Researcher: The target is a PIN domain-containing protein from Capnocytophaga: MKNLISTNKIFVDTNIILYAIENQHEIKSKIAIEILEKRPYISNKILNELMNLLHNKRNNSKFQKSKEETIAIILELLKICPLTINSKDTYFKARYLMDRYRLSLHDSIVVSDAFLEGCDILYSEDMHDGLLVDKKMKIINPFK

The starting antibody Fv, numbered sequentially along each chain, is: VH: EVQLVESGGGLVKPGGSLKLSCAASGFIFSAYYMSWVRQTPEKRLEWVAMITFDGSKKYYPDSVKGRFTISRDNAKNTLYLQMSSLRSEDTAMYYCARTYFIYRFDYWGQGTLVTVSS VL: DIQMTQSPASQSASLGESVTITCLASQTVKELLAWYQQKPGKSPQLLIYAADNLADGVPSRFSGSGSGTKFSFKISSLQAEDFVSYYCQQYRNLPLTFGGGTKLEIK

Co-folded model of the target and the binder:
Amino acid sequence: MKNLISTNKIFVDTNIILYAIENQHEIKSKIAIEILEKRPYISNKILNELMNLLHNKRNNSKFQKSKEETIAIILELLKICPLTINSKDTYFKARYLMDRYRLSLHDSIVVSDAFLEGCDILYSEDMHDGLLVDKKMKIINPFK
Amino acid sequence: EVQLVESGGGLVKPGGSLKLSCAASGFIFSAYYMSWVRQTPEKRLEWVAMITFDGSKKYYPDSVKGRFTISRDNAKNTLYLQMSSLRSEDTAMYYCARTYFIYRFDYWGQGTLVTVSS
Amino acid sequence: DIQMTQSPASQSASLGESVTITCLASQTVKELLAWYQQKPGKSPQLLIYAADNLADGVPSRFSGSGSGTKFSFKISSLQAEDFVSYYCQQYRNLPLTFGGGTKLEIK
Repeated sequence: MKNLISTNKIFVDTNIILYAIENQHEIKSKIAIEILEKRPYISNKILNELMNLLHNKRNNSKFQKSKEETIAIILELLKICPLTINSKDTYFKARYLMDRYRLSLHDSIVVSDAFLEGCDILYSEDMHDGLLVDKKMKIINPFK
Repeated sequence: EVQLVESGGGLVKPGGSLKLSCAASGFIFSAYYMSWVRQTPEKRLEWVAMITFDGSKKYYPDSVKGRFTISRDNAKNTLYLQMSSLRSEDTAMYYCARTYFIYRFDYWGQGTLVTVSS
Repeated sequence: DIQMTQSPASQSASLGESVTITCLASQTVKELLAWYQQKPGKSPQLLIYAADNLADGVPSRFSGSGSGTKFSFKISSLQAEDFVSYYCQQYRNLPLTFGGGTKLEIK
């Protein structure tokens, strides 16, 4: 029997990954690690944002890593999380999502990449918890 | 090629102290959590310590908490385990193990033997 | 603390047979379970993570399954090098804990 029911496709926002990497919050870091071991999708947008947060100094950030450390962390993450492919369709969909759901520019691109991959769940701390995107993908805050 | 080489094991009397070292090469050491895992003469595996990228957090089971201290020197690519108040039940092969921020062990060293005996 | 009960402690089998090893967790570890192989005189090596994912370079005759509290590890078509020891490990909660091990012996 080869027609197995697909498991839910999961996409994660940058802050979920940061909670796991930084391990500074007892409960949120544990939840984040559990989510990452489900092998969620991430996008180039998420990777670029994560690299900037890890490497670039921001207001005395304790999270600053060298370029070599940053890339090593990213490459290990990519062994766990499959990467979506950004295309021009990402930006056409993002324009629609921005207007339809009043998303910021950054959030619309993240939601677009997750939606076009066919994800059923987008985990995000900062987006509207419970939002159902085009009756197909639910945005969930895993910490509530 | 990832390599982890432990040293510093030996025979020590109960109540004594010993410091283990683990020399790391073949990867960006400071991009990984590191752990010590021991294997008893009965072949049981026991996790004994874990340290974050920069050493800001250290974790121990109750069996060694207060007696063992994990540390790292990222400039020297070296992991340490300072053991004190040693007991006969601490007799084991001590492995240095690489841990990402997800707590499974993808590379292990060859081990260094610690024997606690009067 | 999550106790991991691994069974059997020892098992005999012949080349080409299949074997299954089980681990029971005293409370749910979701999918956060790893399997290690240990050859005599060597350190453990990661075979399976997240219950059912093969680590890089691990032959497809190895497989894992399960979630929550019950986990299985299977070797299909046993080869001579497979007659060594195997351990499960949960990594959902600190302290990290291992099963008691299974020694696989050739009949």

Modeller: All structures and binding effects here are computed, not measured.

Researcher: The first round is heavy-chain F53W, where the CDR-H2 phenylalanine rests against target I21 and K65. Explain what this swap does to binding.

Modeller: It enhances predicted binding, so W53 enters the parent sequence, the best design so far. Tryptophan keeps both contacts and adds target F63 and I73, although heavy-chain K57 loses its hold on target N23 and Q24. The larger ring probably covers this mostly hydrophobic patch more fully.

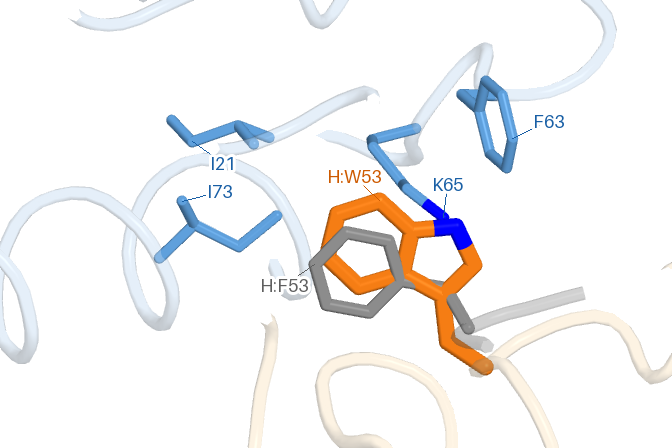
Heavy-chain F53W, with the old side chain gray, the new one orange, and target I21, F63, K65 and I73 blue. These views use one predicted model apiece and draw its polar contacts as dashes; the discussion ignores those that don't recur across predictions.

Researcher: With that tryptophan touching target I21, F63, K65 and I73, what does heavy-chain W53I do to affinity?

Modeller: It reduces predicted affinity, so W53 stays. Isoleucine only grazes target K65, and the salt bridge from heavy-chain R98 to target E76 disappears. Being hydrophobic seems insufficient without the ring's reach.

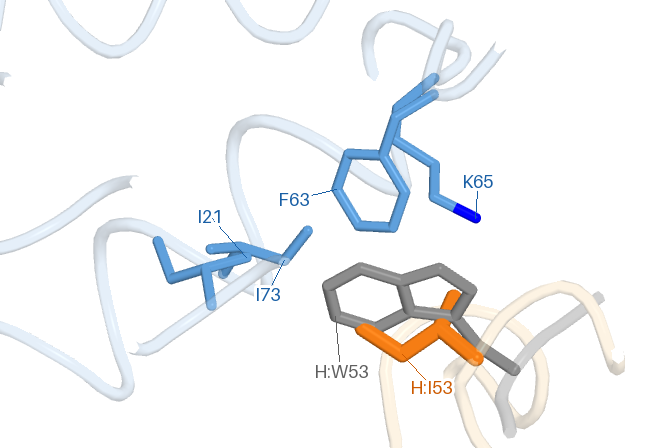
Heavy-chain W53I with target I21, F63, K65 and I73.

Researcher: Heavy-chain S30 hydrogen-bonds to target E69, and heavy-chain F101, in CDR-H3, lies against target A20, I21 and L36. Does S30R/F101H make the antibody less effective at binding?

Modeller: Yes, far less effective in the prediction, and the parent sequence stands. No reliable pose emerges, so contacts cannot explain the drop. Polar histidine may suit that nonpolar patch poorly, but this round does not separate the swaps.

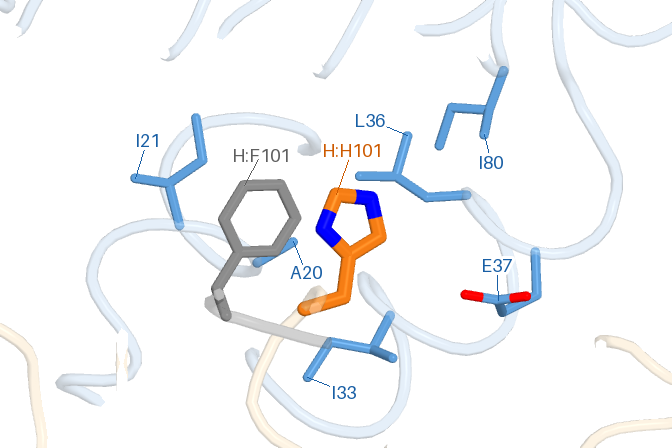
Heavy-chain F101H with target A20, I21, I33, L36, E37 and I80.

Researcher: Light-chain Y91, in CDR-L3, presses against target E37 and hydrogen-bonds to it. Explain what Y91H does to binding.

Modeller: It greatly impairs modelled binding and is dropped. Histidine still touches target E37 but loses the hydrogen bond, probably because it cannot reach as far as tyrosine's hydroxyl. The links from heavy-chain R98 to target E76 and light-chain N93 to target K30 also go.

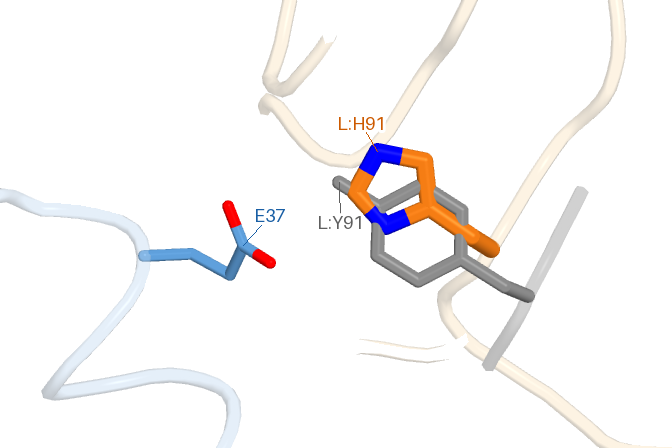
Light-chain Y91H with target E37.

Researcher: Light-chain Y91A replaces the same partner of target E37. What does it do to affinity?

Modeller: It sharply reduces expected affinity, so tyrosine stays. Alanine makes no lasting target contact. Together with the histidine result, this suggests that the site needs a side chain able to reach the carboxylate and donate a hydrogen bond.

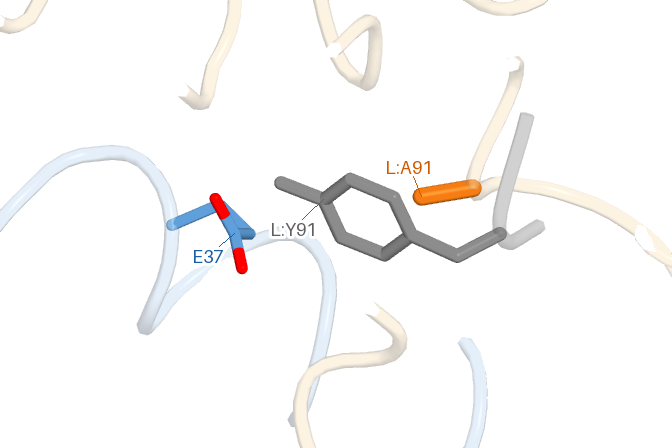
Light-chain Y91A with target E37.

Researcher: Heavy-chain W53 covers target I21, F63, K65 and I73, while light-chain L32, in CDR-L1, meets target E34 and E37. Does heavy-chain W53Y with light-chain L32F weaken binding?

Modeller: Yes, predicted binding is much weaker, and neither is kept. Tyrosine touches target I21 and K65 and bonds to the I21 backbone, but gives up F63 and I73. Phenylalanine retains leucine's contacts. Either reduced coverage or phenylalanine's bulk could be responsible.

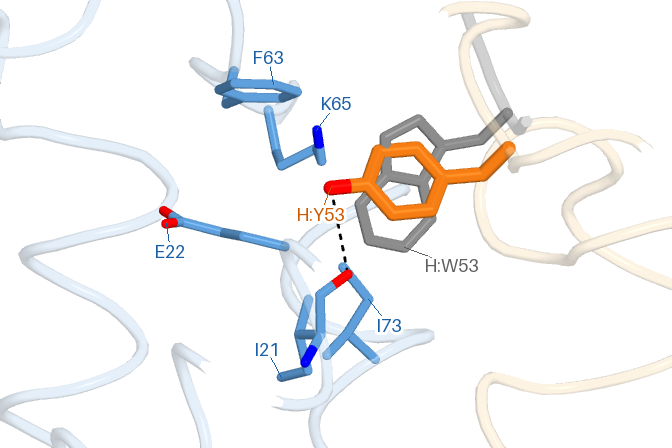
Heavy-chain W53Y with target I21, E22, F63, K65 and I73.

Researcher: Heavy-chain A31 brushes target E69, A72 and I73, heavy-chain Y100 skims target I80, and light-chain Y91 bonds to target E37. Explain what heavy-chain A31T/Y100K with light-chain Y91R does to binding.

Modeller: It severely impairs computed binding, leaving the parent sequence unchanged. Threonine settles against target E69 and I73, while lysine and arginine form salt bridges to target E76 and E37 respectively. However, heavy-chain R98 loses its own bridge to target E76. The new charge pairs may be poor substitutes for the tyrosines, though no single swap can be blamed.

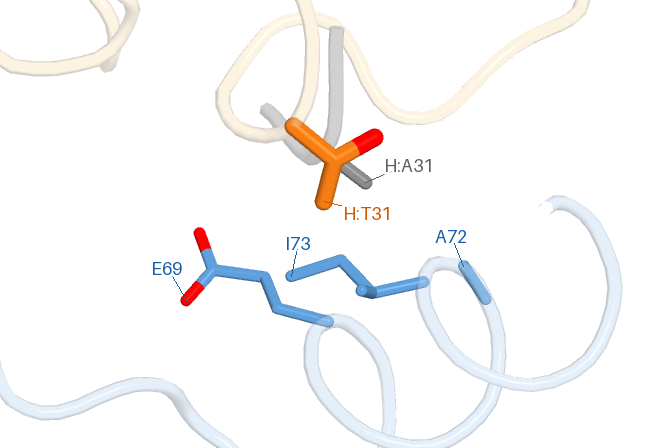
Heavy-chain A31T with target E69, A72 and I73.

Researcher: Heavy-chain Y103 hydrogen-bonds to target N23, light-chain L32 touches target E34 and E37, and light-chain Y91 bonds to that same E37. What does heavy-chain Y103S with light-chain L32K/Y91W do to affinity?

Modeller: It greatly reduces predicted affinity, and the set is discarded. The pose is too uncertain to assign contacts. Losing light-chain Y91 is a plausible contributor, given the single swaps there.

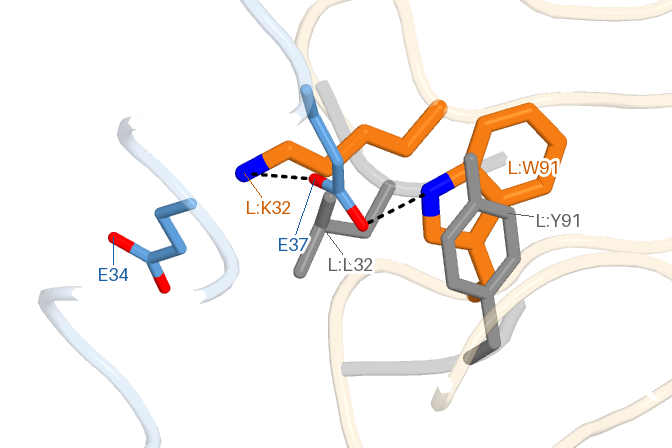
Light-chain L32K/Y91W with target E34 and E37.

Researcher: Does heavy-chain S30R alone, replacing the CDR-H1 serine bonded to target E69, make binding less effective?

Modeller: Yes, less effective as modelled, so serine stays. Arginine forms a salt bridge with target E69, but heavy-chain I28 loses contact with that glutamate and light-chain Y49 loses its bond to target R39. The bridge may not repay those losses. The drop is smaller than with heavy-chain S30R/F101H, suggesting that the histidine added harm.

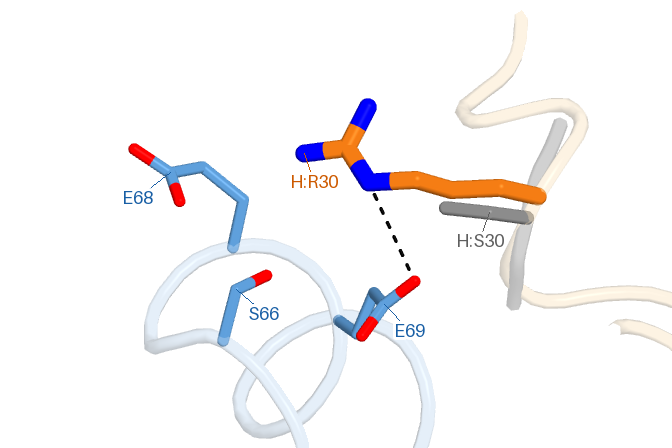
Heavy-chain S30R with target S66, E68 and E69.

Researcher: Heavy-chain K57, in CDR-H2, only just reaches target N23 and Q24. Explain what K57R does to binding.

Modeller: It leaves predicted binding about the same, and the parent sequence keeps lysine. Arginine preserves the charge and leans on target Q24, which apparently adds little.

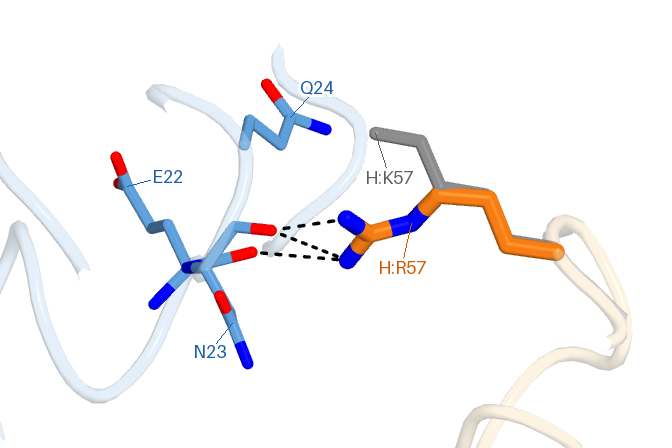
Heavy-chain K57R with target E22, N23 and Q24.

Researcher: Light-chain K30, in CDR-L1, lies against target E34 and forms a salt bridge with it. What does K30R do to affinity?

Modeller: It reduces computed affinity and is not kept. Arginine makes the same interactions with target E34, so the contacts do not explain the decline.

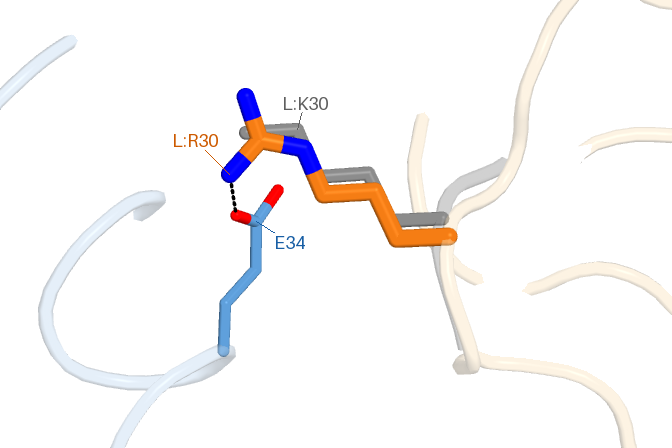
Light-chain K30R with target E34.

Researcher: Heavy-chain S56 has no stable target contact, heavy-chain I102 touches target I33 and E37, and light-chain N53, in CDR-L2, grazes target E37 and R39. Does heavy-chain S56Y/I102S with light-chain N53Y make binding less effective?

Modeller: No, it is predicted to be more effective, and all three join the parent sequence. Heavy-chain Y56 bonds to the backbone of target E22 and meets target F63, while light-chain Y53 rests on target R39. Heavy-chain S102 keeps target E37 but loses I33, and heavy-chain Y100 gains packing against target I73 and L77. The new rings may broaden the interface, but the credit cannot be divided.

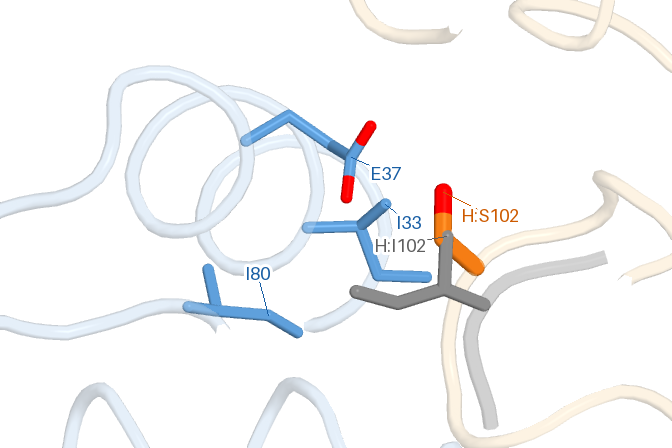
Heavy-chain I102S with target I33, E37 and I80.

Researcher: Heavy-chain Y100, in CDR-H3, now lies along target I73, E76, L77 and I80, bonding to the backbone of I73 and L77. Explain what Y100T does to binding.

Modeller: It impairs predicted binding, so tyrosine remains. Threonine makes no persistent target contact, and heavy-chain Y56 loses target E22 and F63. Threonine is probably too short to reach the helix.

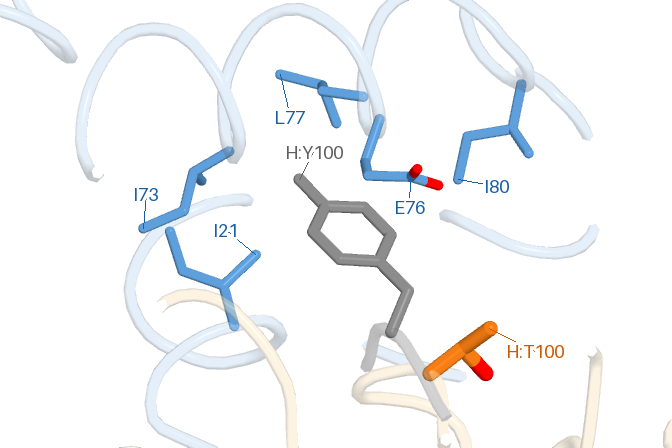
Heavy-chain Y100T with target I21, I73, E76, L77 and I80.

Researcher: What does heavy-chain Y100R, replacing the same ring along that target helix, do to affinity?

Modeller: It reduces expected affinity and is dropped. Arginine forms a salt bridge with target E76 but loses the packing and backbone bonds. Length and charge apparently cannot replace a ring tipped with a hydroxyl.

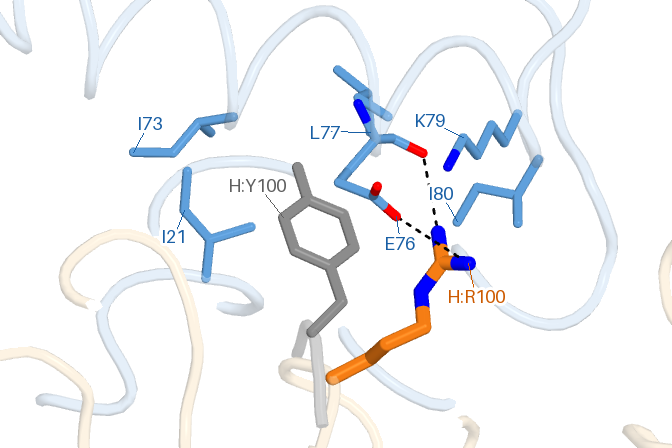
Heavy-chain Y100R with target I73, E76, L77, K79 and I80.

Researcher: Heavy-chain T99, in CDR-H3, has no consistent target contact, and light-chain E31, in CDR-L1, lightly touches target K38. Does heavy-chain T99Q with light-chain E31Q weaken binding?

Modeller: No, modelled binding is stronger, and both enter the parent sequence. Light-chain Q31 bonds to the backbone of target E34 and rests against target K38, while heavy-chain Q99 still makes no stable contact. Glutamine can donate a hydrogen bond and removes a negative charge near an acidic patch. That may explain the gain, though heavy-chain Q99 could act indirectly.

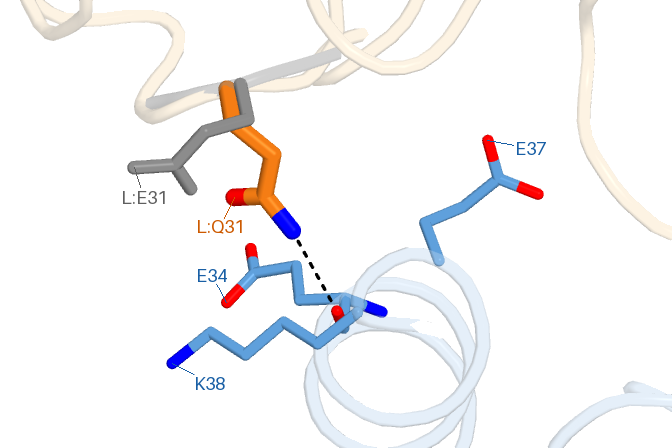
Light-chain E31Q with target E34, E37 and K38.

Researcher: Heavy-chain K57 now hydrogen-bonds to the backbone of target N23. Explain what K57N does to binding.

Modeller: It impairs predicted binding, so lysine stays. Asparagine merely brushes target Q24, and neighbouring heavy-chain Y56 trades target E22 and F63 for K62. A long, basic side chain may help position this loop, which fits arginine's earlier neutral result.

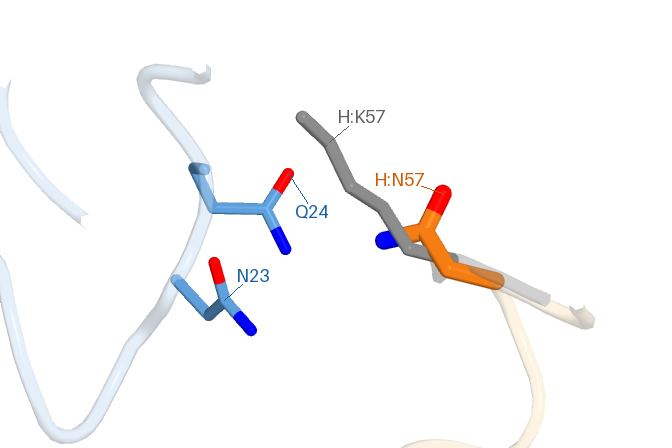
Heavy-chain K57N with target N23 and Q24.

Researcher: Which design is best overall?

Modeller: The one carrying heavy-chain F53W/S56Y/T99Q/I102S and light-chain E31Q/N53Y. Its predicted binding is far better than the starting antibody's, and its interface is modelled with confidence. Its sequence is: VH: EVQLVESGGGLVKPGGSLKLSCAASGFIFSAYYMSWVRQTPEKRLEWVAMITWDGYKKYYPDSVKGRFTISRDNAKNTLYLQMSSLRSEDTAMYYCARQYFSYRFDYWGQGTLVTVSS VL: DIQMTQSPASQSASLGESVTITCLASQTVKQLLAWYQQKPGKSPQLLIYAADYLADGVPSRFSGSGSGTKFSFKISSLQAEDFVSYYCQQYRNLPLTFGGGTKLEIK

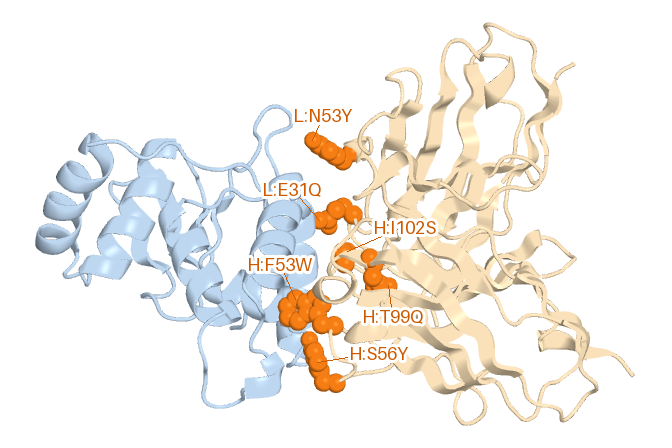
The final complex, with the target pale blue, the binder pale orange and side chains that differ from the start as orange spheres.

Researcher: What does this target want from a binder?

Modeller: The predictions favor aromatic rings over its hydrophobic helical surface: heavy-chain W53 on target I21 and I73, heavy-chain Y100 along target I73 to I80, and probably heavy-chain F101 against target A20, I21 and L36.

At polar sites they favor well-placed hydrogen-bond donors, above all light-chain Y91 at target E37. They also prefer heavy-chain S30 at target E69, light-chain K30 at target E34, and lysine or arginine at heavy-chain position 57. Heavy-chain Y56, Q99 and S102 and light-chain Q31 and Y53 are supported only in their combinations.

They argue against shrinking the central rings, or trading an established contact for a longer, positive side chain simply because a target glutamate is nearby. None of the swaps that create a salt bridge comes with better predicted binding.